# Side-chain changes in a minibinder against a Bacillaceae HD domain protein

The binder covered a mostly helical surface of an HD domain-containing protein from Bacillaceae, where nonpolar side chains and a pair of glycines lay among polar and charged residues.

Target sequence: MANEQVLTAQQVIDKAREYLSAEHIQFIERAYEYAENAHKEQYRKSGEPYIIHPIQVAGILVDLEMDPSTIAGGFLHDVVEDTDVTLQDLKRAF

Starting minibinder, 89 residues: QSEVEYLLLNIELVSILIDSIKEVEKLAKEYSADELKKKMHEKVAEEIKKLINSFDLEEKDKKEYYEKWLKAMFEVLDKKIDEVMEKLQ

Computed backbone of the complex, before any changes:
Amino acid sequence: MANEQVLTAQQVIDKAREYLSAEHIQFIERAYEYAENAHKEQYRKSGEPYIIHPIQVAGILVDLEMDPSTIAGGFLHDVVEDTDVTLQDLKRAF
Amino acid sequence: QSEVEYLLLNIELVSILIDSIKEVEKLAKEYSADELKKKMHEKVAEEIKKLINSFDLEEKDKKEYYEKWLKAMFEVLDKKIDEVMEKLQ
Repeated sequence: MANEQVLTAQQVIDKAREYLSAEHIQFIERAYEYAENAHKEQYRKSGEPYIIHPIQVAGILVDLEMDPSTIAGGFLHDVVEDTDVTLQDLKRAF
Repeated sequence: QSEVEYLLLNIELVSILIDSIKEVEKLAKEYSADELKKKMHEKVAEEIKKLINSFDLEEKDKKEYYEKWLKAMFEVLDKKIDEVMEKLQ
């Protein structure tokens, strides 16, 4: 996967769909949507939406054909540290 | 419950992976590819082991997670090291 292309969440999820069940994909989609909402007013120094970073991380994990919980972890890994979301919020949501 | 605990563990393991990728970029000019791979393999193996052992999991699960993540970390980091070294030419 080239660093020169902007990866989309749909591309990541479509690749995961090749080896995961629909139920597992729904779980991953929940994690993505949660992360997107938590980061929605955050931007990188370049002006791009912050959600680009979690998408790239999840892409790495899907390329390795990791399990759904790991991919969800990729989407969510900065949510507690970089947003108002707490660990208790995550535990309640998932 | 256990599903949530695995999610939290995976969040931390992903953080180790990302920090290690950044470290490769910082160190690439200071080491050969083989030296950097060895350095990063030793570093992440210790960090992964410490993290997984800090979670309240059965020993079978700890062993399974360690082996899975070690393989994944080595694969990603070796590829990243090769890419960075190629660009330095």

Binder helix 1 lay across the target stretch from S69 to H77, reaching K91 and F94 at one end and V57 at the other. Helix 3 covered target I60, L64, M66, D67 and T70. All structures and outcomes here were computed, and none was measured. Each change was made on the working design, meaning the best design up to that point.

## Trial 1: A72E

Binder A72, in helix 3, rested against target M66. With glutamate there, predicted binding was weaker than for the starting design. E72 still met M66, but binder K68 lost its packing against M66, and binder E75 lost target L64. The larger, charged side chain may have displaced its neighbours.

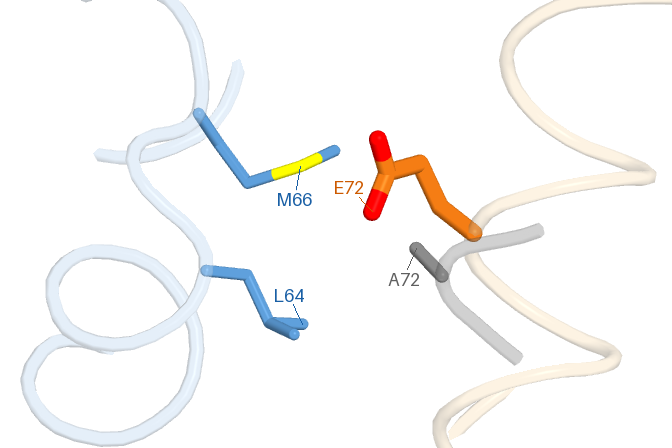
A72E beside target L64 and M66, with the old side chain gray, the new one orange and target residues blue. In every panel, a dashed line is a polar contact in that particular model; the discussion ignores those that don't recur across predictions.

## Trial 2: L17I

Binder L17, in helix 1, only grazed target L61. Isoleucine was predicted to be highly detrimental to binding. It grazed L61 too, but the hydrogen bond from binder N10 to target T70 disappeared. Branching next to the backbone may have altered how the helix sat.

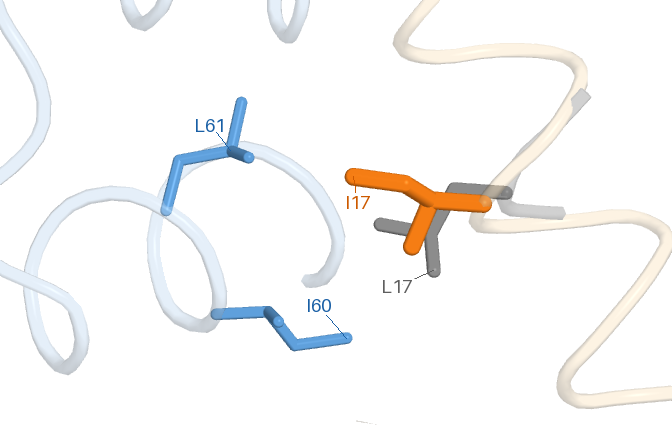
L17I with target I60 and L61.

## Trial 3: Y6I

Binder Y6, early in helix 1, made marginal contact with target S69. The isoleucine variant won on predicted affinity and became the working design. I6 was just as peripheral, so the contacts did not explain the gain.

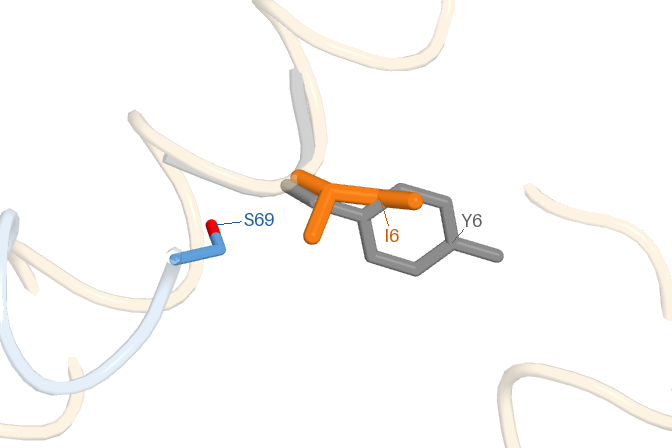
Y6I with target S69.

## Trial 4: V76P

Binder V76, in helix 3, sat against target I60 and L64. With proline there, the binder fell far short of the working design in modelled binding. P76 kept only L64. Binder K68 and E75 lost their packing against target M66 and L64, and binder N10 lost its hydrogen bond to target T70. Proline cannot donate a backbone hydrogen bond and probably distorted the helix.

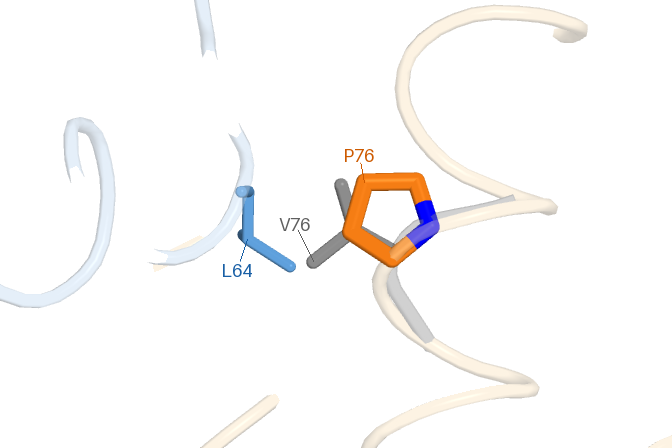
V76P near target L64, with the old binder superimposed on the new pose.

## Trial 5: I6A

Binder I6, which brushed target S69, was shortened to alanine. The change sharply reduced computed affinity, so I6 stayed. A6 still brushed S69, but binder N10 no longer hydrogen-bonded to target T70. Since isoleucine beat both tyrosine and alanine, a medium-sized aliphatic side chain may best support this part of helix 1.

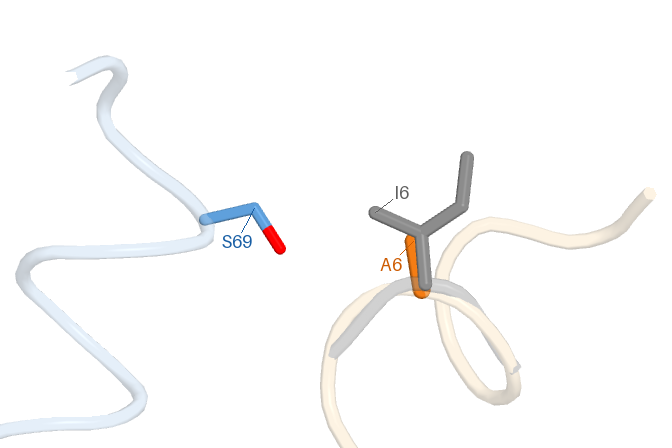
I6A with target S69.

## Trial 6: S15K

Binder S15, in helix 1, scarcely reached target H77. After the change to lysine, the binder was expected to bind tighter, and K15 joined I6 in the working design. K15 lay against H77 and formed a salt bridge with target E81, while binder I18 also gained contact with H77. Lysine's reach and positive charge likely recruited an acidic residue that serine could not.

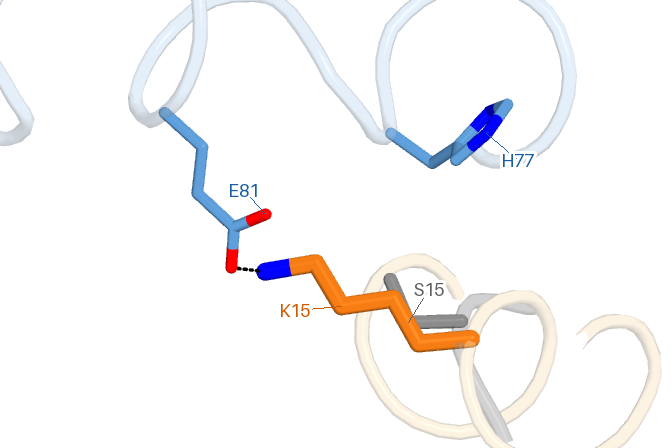
S15K with target H77 and E81.

## Trial 7: L8K

In the working design, binder L8 in helix 1 leaned on target L87. Predicted binding with lysine was far weaker. K8 still met L87, but binder L7 lost target A72 and F94, and binder N10 lost its packing against target S69. A charge in this nonpolar patch probably unsettled the surrounding fit.

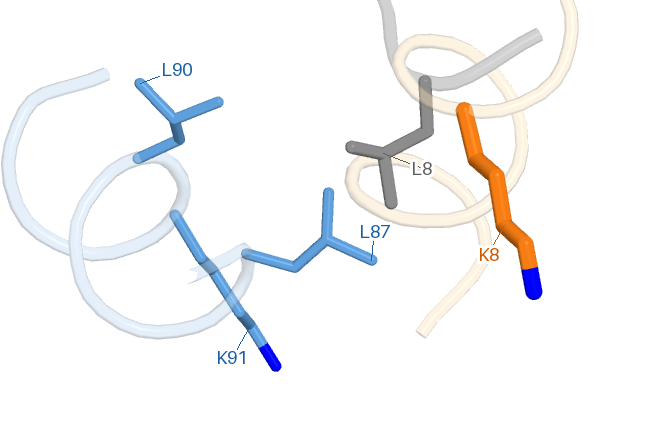
L8K with target L87, L90 and K91.

## Trial 8: V14S

Binder V14, in helix 1, fitted against target G74 and H77. Serine was detrimental to modelled binding. It kept H77 but lost G74, and binder K68 came off target M66. A new hydrogen bond from binder N10 to the backbone of target S69 did not compensate. Valine likely filled the space over the glycine better than a small polar residue could.

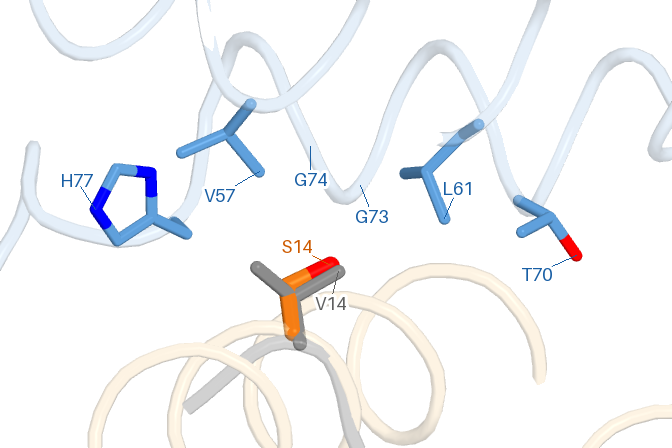
V14S among target V57, L61, T70, G73, G74 and H77.

## Trial 9: V4D

Binder V4, near the start of helix 1, contacted target K91. The aspartate variant lost heavily to the working design on predicted affinity. D4 only skimmed target K91 and F94, and formed no salt bridge. Much of a lysine side chain is hydrocarbon, so K91 may have served here as a nonpolar surface.

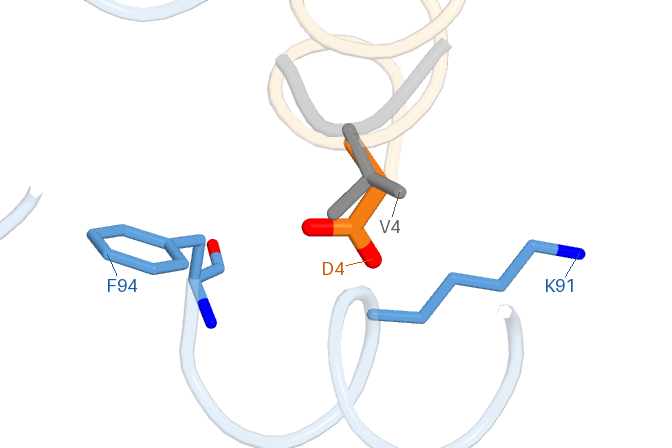
V4D with target K91 and F94.

## Trial 10: I11F

Binder I11, in the middle of helix 1, lay on target G73 and H77. The binder with phenylalanine was predicted to underperform the working design by a wide margin. F11 kept both contacts and added target L76 and L90, but binder L7 lost target A72, L76 and F94. The ring apparently gained its contacts by crowding out a neighbour.

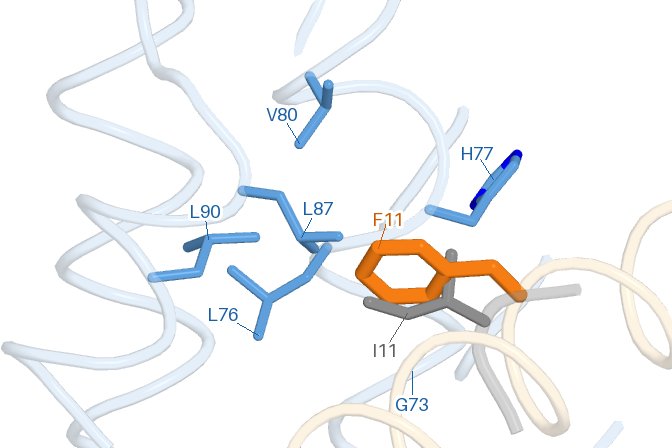
I11F among target G73, L76, H77, V80, L87 and L90.

## Trial 11: K68N

Binder K68, in helix 3, ran along target M66 and formed a salt bridge with target D67. Asparagine reduced the computed affinity. N68 held no stable contact with the target, probably because it lacked both lysine's length and its charge.

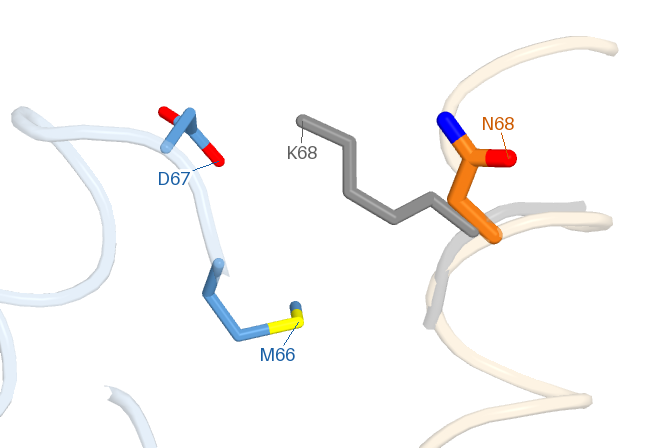
K68N with target M66 and D67.

## Trial 12: E75N

Binder E75, in helix 3, rested on target L64. After the change to asparagine, the binder was expected to bind about as before, and the working design kept E75. N75 preserved the L64 contact, suggesting that the negative charge mattered little here.

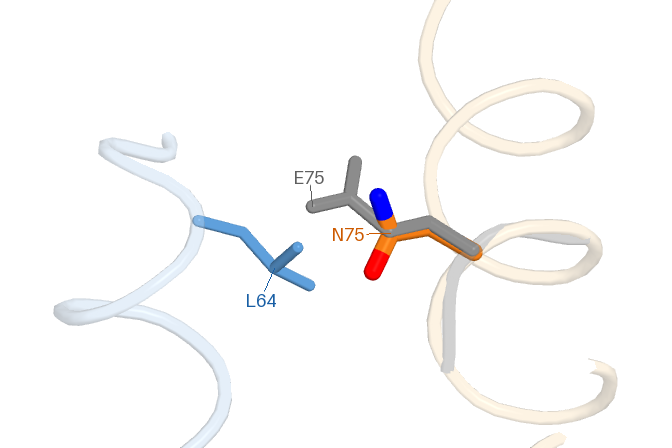
E75N with target L64.

## Trial 13: K15F

Binder K15 contacted target H77 and E81, pairing its charge with the latter. Phenylalanine gave much weaker predicted binding than the working design. F15 touched both residues but could not form the salt bridge. Together with the serine comparison, this suggested that the position rewarded positive charge more than bulk.

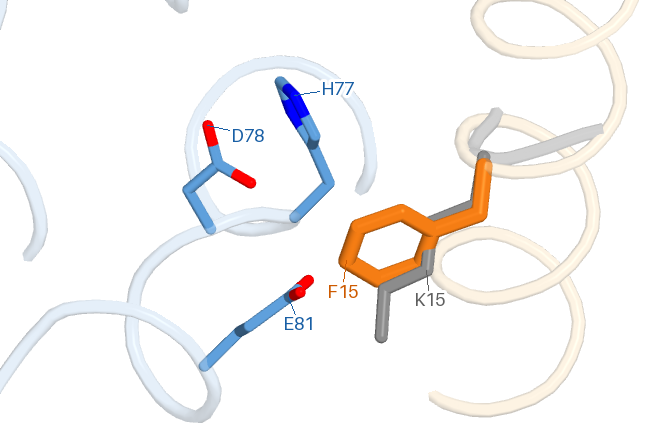
K15F with target H77, D78 and E81.

## Trial 14: V76I

In the working design, binder V76 sat against target L64. Isoleucine was roughly neutral for modelled binding, so valine stayed. I76 reached target I60 as well as L64, with no clear benefit. The site seemed to accept either branched aliphatic residue, in contrast to proline.

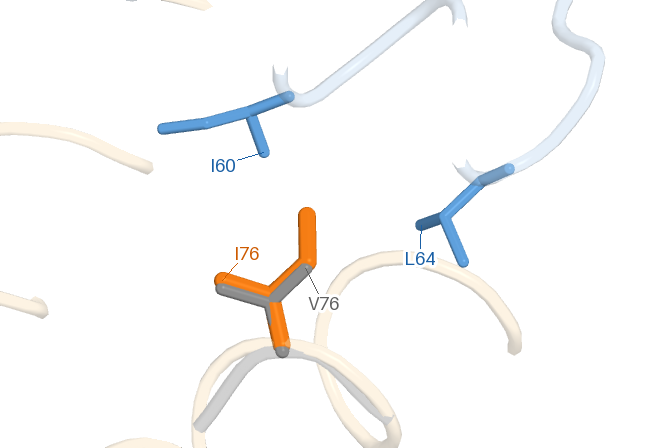
V76I with target I60 and L64.

## Trial 15: V4M

Binder V4, lying against target K91, was changed to methionine. The variant about tied with the working design on predicted affinity and was not carried forward. M4 engaged both K91 and target F94. Set beside the aspartate result, this suggested that nonpolar character mattered more than exact shape.

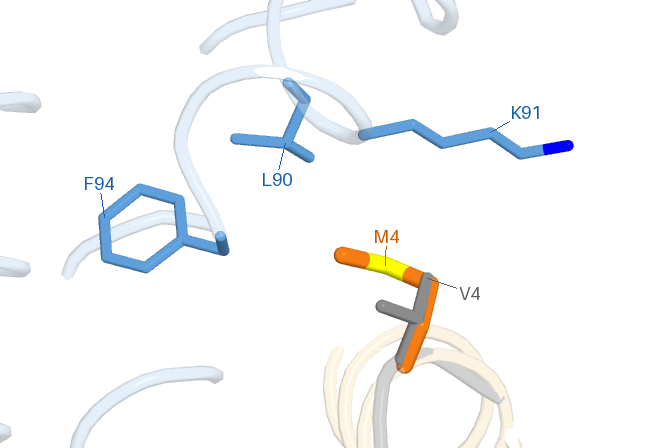
V4M with target L90, K91 and F94.

## Trial 16: K68E

Glutamate reversed the charge of binder K68, the partner of target M66 and D67. This binder trailed the working design badly in computed binding. E68 lost the M66 contact and placed a negative charge near D67. Repulsion on top of the lost salt bridge likely explained why it cost more than asparagine had.

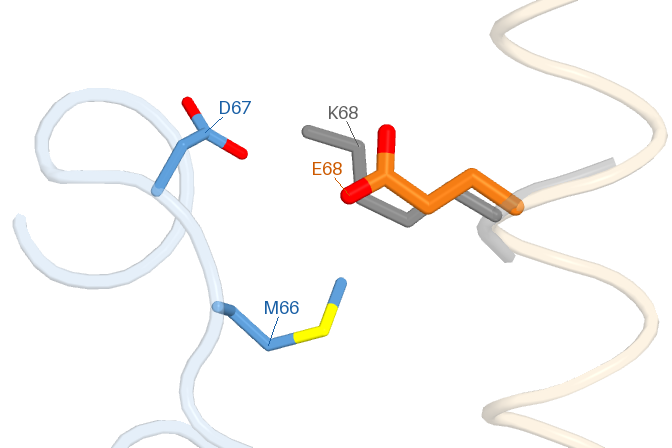
K68E with target M66 and D67.

## Trial 17: I18V

Binder I18, in helix 1, contacted target V57 and H77. Valine enhanced the predicted affinity and entered the working design. V18 kept the same partners, so the contacts did not account for the gain, although the smaller side chain may have fitted more easily.

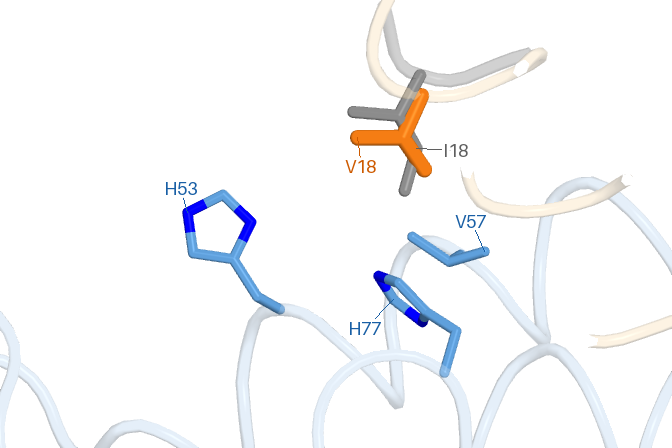
I18V with target H53, V57 and H77.

## The final design

The best design overall carried Y6I, S15K and I18V. It was predicted to bind far better than the starting design, and its interface was modelled with confidence.

Final sequence: QSEVEILLLNIELVKILVDSIKEVEKLAKEYSADELKKKMHEKVAEEIKKLINSFDLEEKDKKEYYEKWLKAMFEVLDKKIDEVMEKLQ

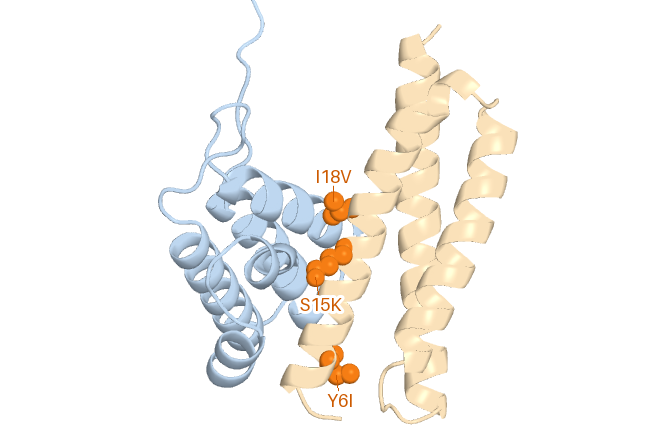
The whole final complex, with the target pale blue, the binder pale orange and the side chains that differ from the start as orange spheres.

## What this target wants from a binder

The predictions favored a nonpolar face on binder helix 1, sized to fit the target. This meant valine or methionine at position 4 against target K91 and F94, and leucines at 7 and 8 against target A72, L76, L87, K91 and F94. Binder I11 and V14 covered the target's glycine pair and H77. Valine was preferred to isoleucine at 18. At the margins, the predictions favored I6 and L17, although neither made much direct contact.

Polar residues complemented that face. Binder N10, never itself changed, hydrogen-bonded to target S69 and T70, and every variant that lost the T70 bond had much weaker predicted binding. Lysines were favored at binder positions 15 and 68, opposite target E81 and D67. On helix 3, the predictions favored a small alanine at 72, which shared target M66 with binder K68 and the unvaried W69. They accepted valine or isoleucine at 76, and glutamate or asparagine at 75.

The binder changes to avoid, by these predictions, were charges at the nonpolar contacts (D4, K8, E72), an acid at 68 facing target D67, and loss of either salt bridge. Also disfavored were an aromatic ring at 11, undersized residues at 6 and 14, isoleucine at 17 and proline within helix 3.